Side-chain changes in a nanobody directed at an MD-2-related lipid-recognition protein

The target, an MD-2-related lipid-recognition domain-containing protein from Oppiidae, has the sequence: MYRLMCLAVLVAFVSAKGLPYKDCAHHEVTDFEITGCTTNPCTLHKGSNITVTVEFVANQDSATAELDLIAKIGELELPIPAPDKNACHFMKCPLKKGETHKLVYPATIPAAAPTIEADVTAKLKGEHGDLVCGTVHGDIQD

The starting nanobody has the sequence: QVQLQESGGGLVQPGGSLRLSCAASGTDFSVNVMGWYRQAPGKERELVASIIDGWLTHYAESVEGRFTISRDNVKNTLYLQMNSLKPEDTAMYYCRDFLRKSWGQGTQVTVSS

This is the structural model for those sequences.
């Protein structure tokens, strides 16, 4: 009897929270989620489908938004080609300064990716500079 | 521990081609992140190409479109196919394992007429 009541109470207080990340811009992001991640470092699984969700306050007017990804693996630093660099395909553009926008970006962890740890920095670039910038430490596992 | 051994260097005329090989051996060969560096006389060693096995390749701007990095998983060998060679490509070429931080001994490439 008591254990069932305790379980119901615990479920009632669960809420969604943003994933911690290292900001490299000016704290434009107000909510950040990656499917399957609750911590940073974040463990991701090869071949899995994920959704990256970013809510942010636009710091500029911009008709465009371009996604750049950079990985750092030890001393090696290299760009990761995004499947679609045009972020306006995944959020409403144009952006208006001061308004909140929501990017919903589906992605697949490549099945061929190595088992590796990397820092991944994502930048979203507008017409007048960076819209957002954040770094997450990824841990790619089977 | 990984041991790396480069081969395939030599003297070639401008516009020619060479294929460099880097044989990797050791007790734990799970090398997923490899690259090629080069060092010309009087210059710093520079990254030429890198590969994250099965996923991603990247090239220095000076060699993009002319050089191709690849890996043969059966032979555990890293390759650098170098086409349209220029005198500026003259250097000692080194294989690098980024995870184990290992170097090969180098193989000389000389491009001259």
């Amino acid at each position: 009897m008591y254990r069932l009541m305790c379980l119901a109470v615990l479920v009632a207080f669960v809420s969604a929270k943003g994933l911690p990340y290292k900001d490299c811009a000016h704290h434009e992001v107000t909510d950040f989620e990656i499917t399957g991640c609750t911590t940073n470092p974040c463990t991701l699984h090869k071949g899995s489908n994920i959704t990256v969700t970013v809510e942010f306050v636009a710091n500029q007017d911009s008709a465009t938004a371009e996604l750049d990804l950079i990985a750092k693996i030890g001393e090696l630093e290299l760009p990761i080609p995004a499947p679609d660099k045009n972020a306006c395909h995944f959020m409403k553009c144009p952006l208006k300064k001061g308004e909140t926008h929501k990017l919903v970006y589906p992605a697949t962890i490549p099945a061929a990716a190595p088992t590796i740890e990397a820092d991944v920095t994502a930048k979203l670039k507008g017409e007048h500079g960076d819209l957002v910038c954040g770094t997450v430490h990824g841990d790619i596992q089977d | 521990q990984v041991q790396l051994q480069e081969s395939g260097g030599g003297l070639v005329q401008p516009g020619g081609s060479l294929r460099l090989s880097c044989a990797a051996s050791g007790t734990d060969f799970s090398v997923n992140v490899m690259g090629w560096y080069r060092q010309a006389p009087g210059k710093e060693r520079e990254l030429v190409a890198s590969i994250i096995d099965g996923w991603l390749t990247h090239y220095a701007e000076s060699v993009e479109g002319r050089f191709t990095i690849s890996r043969d998983n059966v032979k555990n060998t890293l390759y650098l196919q170098m086409n349209s060679l220029k005198p500026e490509d003259t250097a000692m070429y080194y294989c690098r394992d980024f995870l184990r931080k290992s170097w090969g001994q180098g193989t000389q490439v000389t491009v001259s007429s």

The site is largely hydrophobic. The target's strands contribute I73, L76, L78, P79 and I116, and its loops add I80, P81, P110, A112, A113, P114, T115 and the acidic E75. The nanobody covers much of this surface with CDR2, while CDR1 reaches target P114 and CDR3 meets target E75 and L76. Both chains are numbered sequentially, without an antibody numbering scheme, and every change is made in the nanobody. All structures and effects on binding are computed, not measured. The starting sequence serves as the first working design.

The first design is I52V+L56I+R96N. In CDR2, I52 rests against target I73, L78 and P114, and L56 against target L78 and P81, while R96 in CDR3 forms a salt bridge with target E75. Predicted affinity falls sharply, and no reliable binding geometry emerges. Loss of the charge pair is a plausible cause, but it cannot be separated from the reshaping of the two aliphatic side chains.

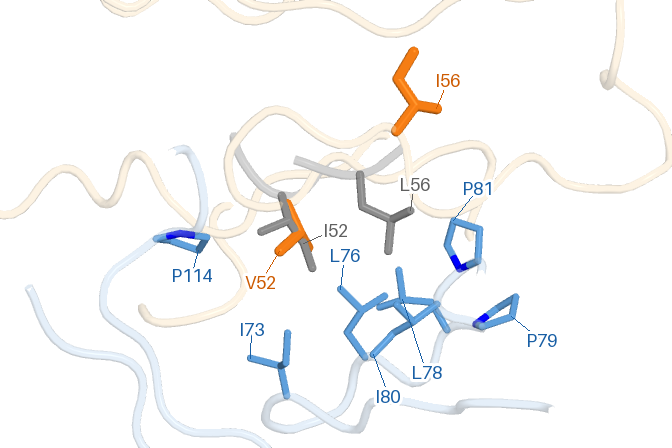
I52V and L56I are laid onto the earlier pose near target I73, L78, P81 and P114, with old side chains gray, new ones orange and target residues blue. In every panel, a dashed line is a polar contact in that particular model; some don't hold up in repeat predictions, and the text doesn't count them.

S50M+I52V+G54S alters CDR2, where S50 contacts target L76, I52 lies among target I73, L78 and P114, and G54 grazes target A112. The result is a large fall in predicted affinity. The nanobody cannot be placed with confidence, so crowding by the longer methionine is only one possible explanation.

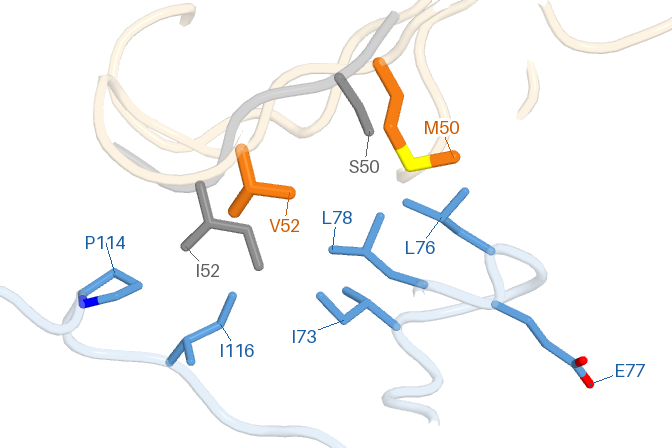
I52V and S50M are shown beside target I73, L76, L78 and P114.

V31P replaces a CDR1 valine that makes no lasting contact with the target. Predicted affinity rises, and the change enters the working design. The proline sits against target I116, adding a nonpolar contact, and its ring may also help by restricting the motion of the loop.

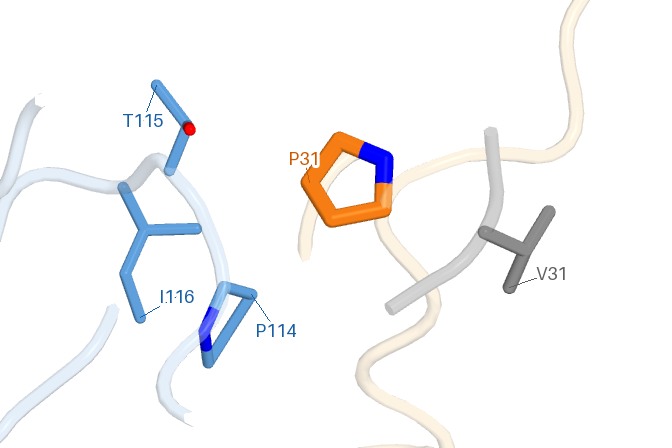
V31P is shown with target P114, T115 and I116.

In G54R+L56N+F98L, the residues replaced are the glycine that brushes target A112, the leucine on target L78 and P81, and a CDR3 phenylalanine lying against target E75 and L76. Predicted affinity drops steeply, leaving no dependable model of the complex. The design brings polar groups to a hydrophobic surface and removes an aromatic ring, and either could be costly.

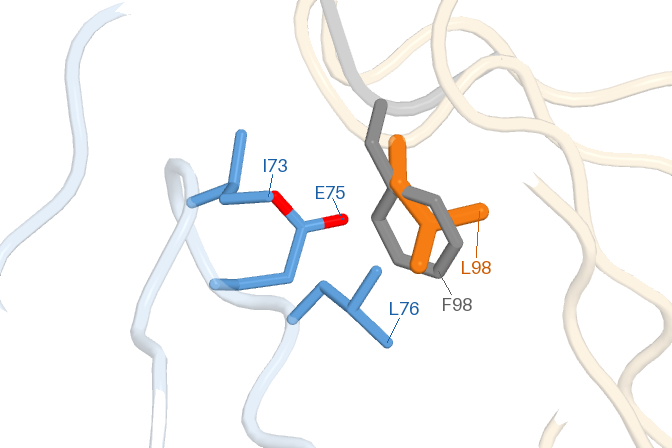
F98L is overlaid on the earlier pose near target I73, E75 and L76.

I52Y puts an aromatic residue in place of the isoleucine, which in the working design contacts target L78 and P114. This change alone makes predicted affinity fall heavily. The new contacts are unresolved, but the space between CDR2 and the target is probably too confined for a tyrosine.

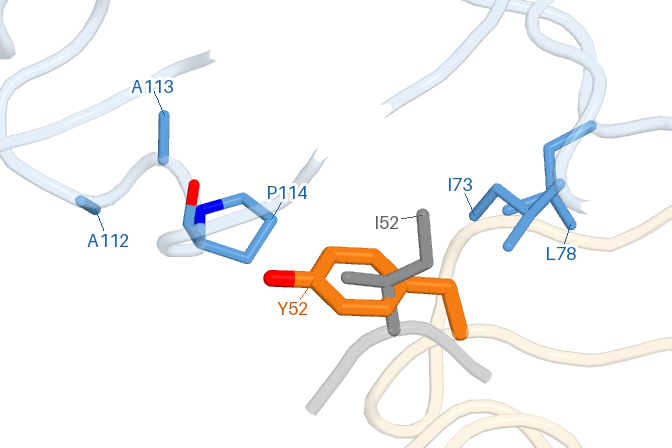
I52Y is shown among target I73, L78, A113 and P114.

The next design is I52V+H58D+F98Y. Beforehand, I52 touches target L78 and P114, H58 in CDR2 touches target P79, and F98 touches target E75 and L76. Predicted affinity rises, and all three changes are carried forward alongside V31P. V52 now meets target I73, L78 and P114, D58 reaches target L78 as well as P79, and Y98 keeps the partners of the phenylalanine. Shorter side chains may let CDR2 settle more closely, although no single change can take the credit. Valine is evidently acceptable at position 52 in this setting, which suggests that its companions caused the earlier losses.

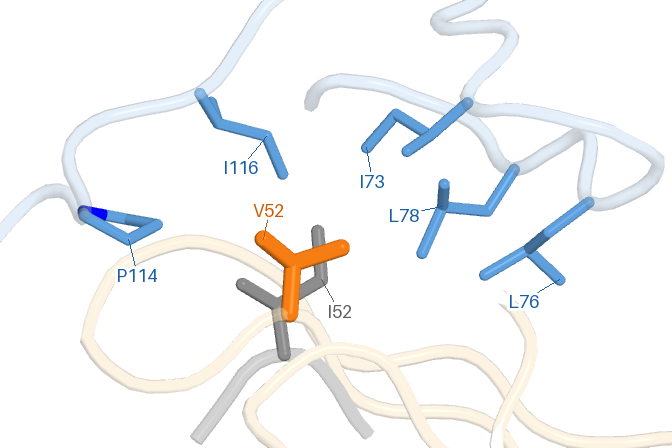
I52V is shown with target I73, L78 and P114.

R96Q+Y98W+L99I is confined to CDR3, where R96 pairs with target E75, Y98 leans on target E75 and L76, and L99 only skims target I73. Predicted affinity falls far below that of the working design, and the placement of the nanobody becomes uncertain. Glutamine cannot supply the charge of arginine, and tryptophan may be too bulky, but the effects are confounded.

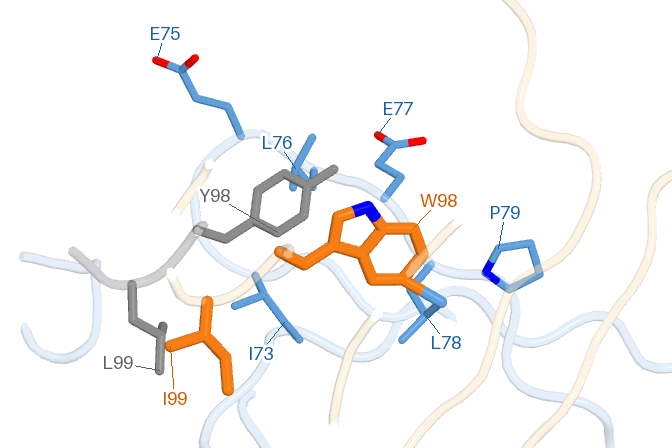
Y98W and L99I are shown near target I73, E75 and L76.

V52T+D53L+Y98Q exchanges the valine on target I73, L78 and P114, a CDR2 aspartate in marginal contact with target A112 and P114, and the tyrosine on target E75 and L76. A large fall in predicted affinity follows, with no trustworthy pose. Threonine resembles valine in shape but would bring a hydroxyl into nonpolar surroundings, while glutamine gives up a flat packing surface. Either might contribute, as might the leucine.

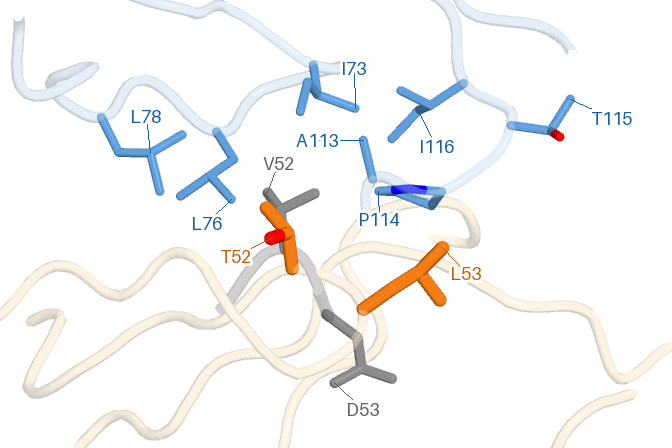
D53L and V52T are laid onto the earlier pose beside target I73, L78 and P114.

In D28I+G54S+W55F, the original D28 of CDR1 has no stable partner on the target, G54 lightly touches target A112 and A113, and W55 in CDR2 spans target I80, P110, A113 and I140. Predicted affinity rises, and this becomes the working design. F55 lies along target P110, A112, A113 and P114, whereas neither I28 nor S54 makes a steady contact. Elsewhere, nanobody P31 regains its contact with target I116 and nanobody D53 settles on target P114, which nanobody V52 leaves. The smaller ring may fit this proline- and alanine-rich loop better, though its contribution is not isolated.

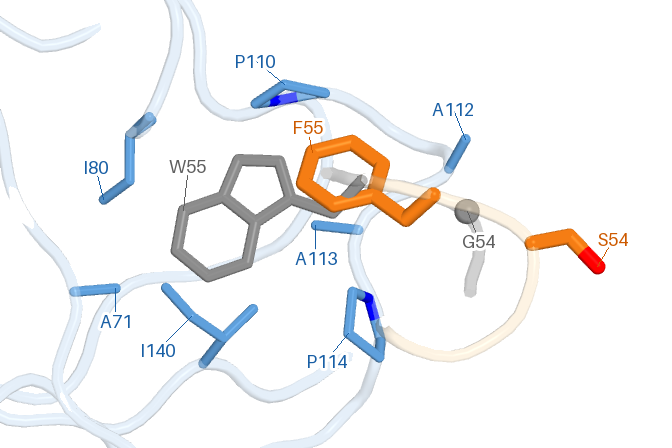
W55F and G54S are shown with target I80, P110, A112, A113, P114 and I140.

D58Y enlarges the CDR2 residue that sits against target L78 and P79. Predicted affinity falls markedly. The tyrosine retains only target P79, and nanobody V52 also loses its hold on target L78. The ring probably props CDR2 away from the strand, so that a change at one position disturbs the packing of another.

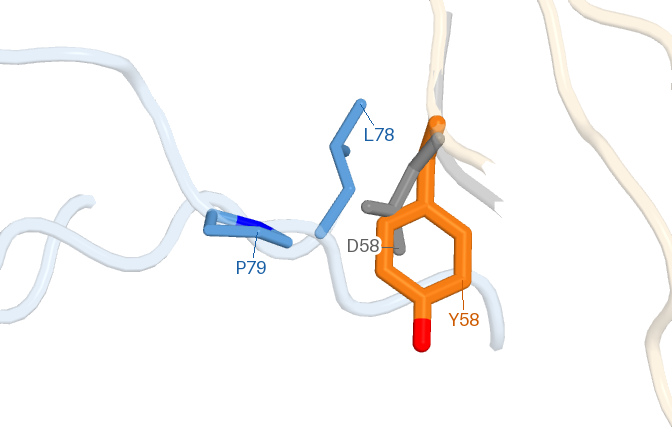
D58Y is shown beside target L78 and P79.

L56I+R96A+Y98R replaces the leucine on target L78 and P81, the arginine paired with target E75, and the tyrosine on target E75 and L76. The fall in predicted affinity is large, and the complex is not modelled convincingly. In this combination, at least, an arginine at position 98 does not appear to stand in for the one removed from position 96.

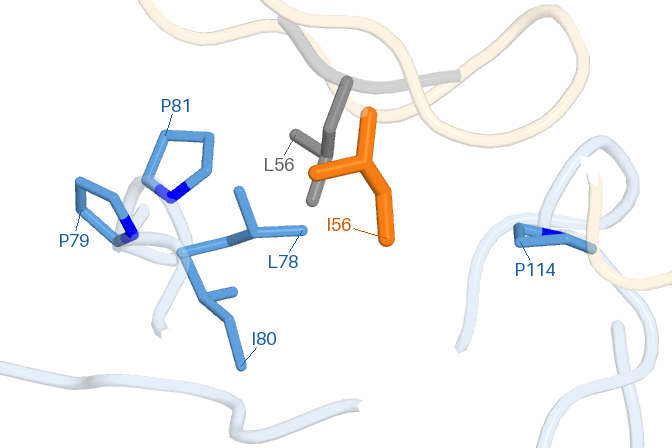
L56I is shown near target L78, P79, I80 and P81.

S50E changes the small CDR2 residue that abuts target L76. Predicted affinity drops sharply. No reliable contacts can be assigned, but a long, charged side chain is likely to fit poorly against a leucine. The earlier design containing S50M also fares badly, which is consistent with limited room here.

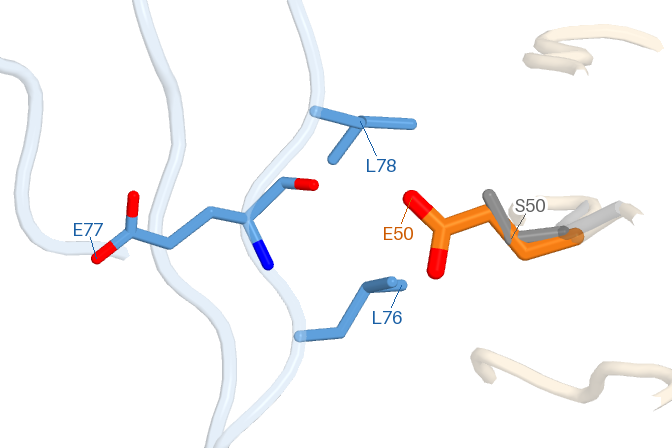
S50E is overlaid on the earlier pose next to target L76, E77 and L78.

P31I substitutes the CDR1 proline that rests on target I116. Predicted affinity falls, plainly though less steeply than with S50E. The isoleucine makes only glancing contact with target P114, T115 and I116. Since proline outperforms both valine and isoleucine, its shape or backbone constraint seems to matter more than hydrophobic bulk.

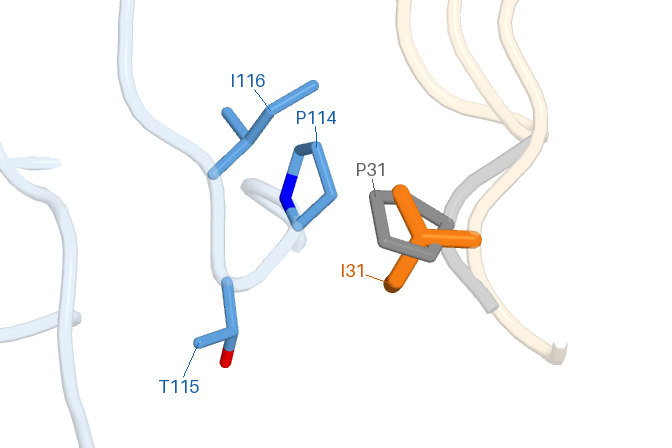
P31I is shown with target P114, T115 and I116.

D58E+R96W+Y98W alters the aspartate on target L78 and P79, the arginine bridging to target E75, and the tyrosine against target E75 and L76. Predicted affinity falls by a wide margin, and no credible pose results. Two tryptophans may overfill the CDR3 contact, and the positive charge is gone as well; the effect of the longer acid remains unknown.

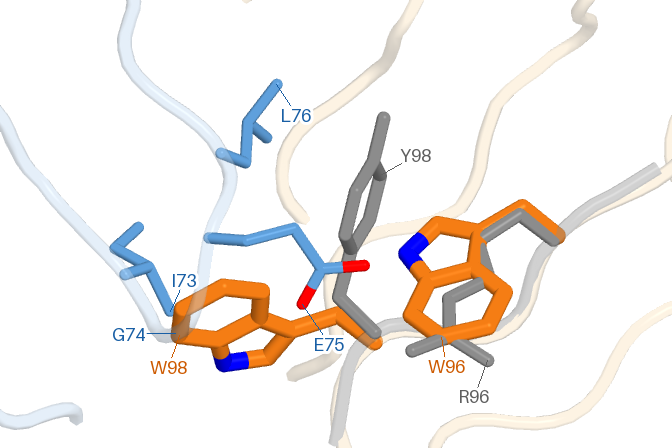
Y98W and R96W are laid onto the earlier pose near target I73, E75 and L76.

R96N, made on its own, exchanges the salt-bridge partner of target E75 for a short, neutral amide. Predicted affinity falls steeply. N96 makes no persistent contact, and the nanobody's V33, S50 and L56 lose their packing on target I73, L76 and P81, respectively. Nanobody Y98 gains a hydrogen bond to the backbone of target E75, and nanobody V52 returns to target P114, but these do not compensate. The salt bridge thus appears to position the wider interface, which fits the large loss in every design that replaces R96.

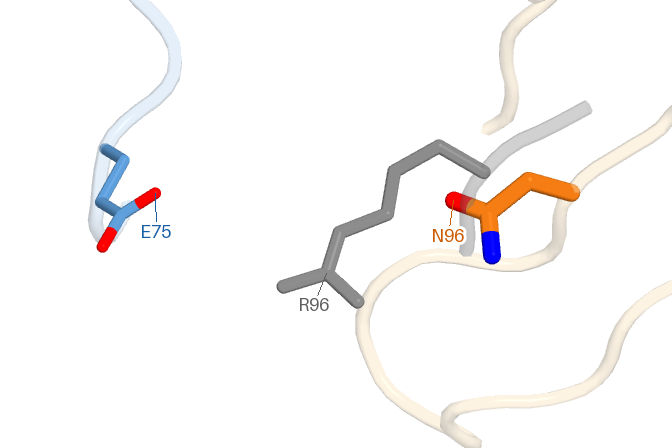
R96N is shown beside target E75.

The best design overall is D28I+V31P+I52V+G54S+W55F+H58D+F98Y. Its predicted affinity is far above that of the starting nanobody, and its interface is modelled with confidence. Its sequence is: QVQLQESGGGLVQPGGSLRLSCAASGTIFSPNVMGWYRQAPGKERELVASIVDSFLTDYAESVEGRFTISRDNVKNTLYLQMNSLKPEDTAMYYCRDYLRKSWGQGTQVTVSS

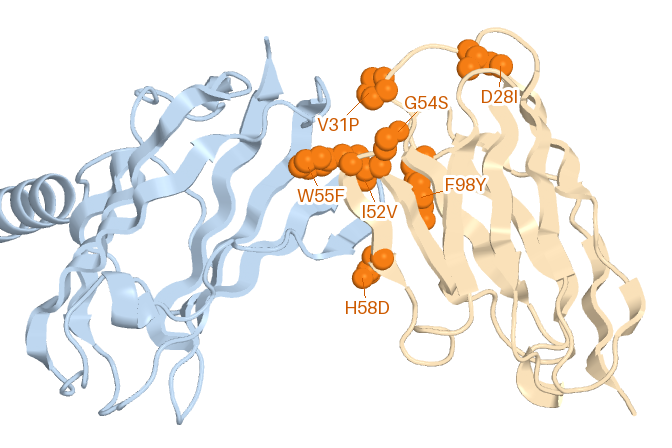
The whole final complex is shown with the target pale blue, the nanobody pale orange and the side chains that differ from the start as orange spheres.

For this target, the predictions favor a binder that combines one charge pair with closely fitted nonpolar packing. In CDR3 they favor arginine at position 96, opposite target E75, and tyrosine or phenylalanine at 98, against target E75 and L76; other residues at 98 occur only in combined changes that lower predicted affinity. In CDR1 they favor proline at 31 on target I116, while V33 contacts target I73.

In CDR2, the preferred arrangement has a small serine at 50 beside target L76, a compact aliphatic residue at 52 on target I73 and L78, and a short side chain such as aspartate at 58 on target L78 and P79. Phenylalanine at 55 covers the target loop from P110 to P114, aspartate at 53 meets target P114, and leucine at 56 lies on target L78 and P81, although none of these three is tested alone. The predictions weigh most clearly against removing the arginine at 96, placing a large ring at 52 or 58, and introducing a long, charged side chain at 50. Hydrophobic as the site is, they reward fit more than added bulk.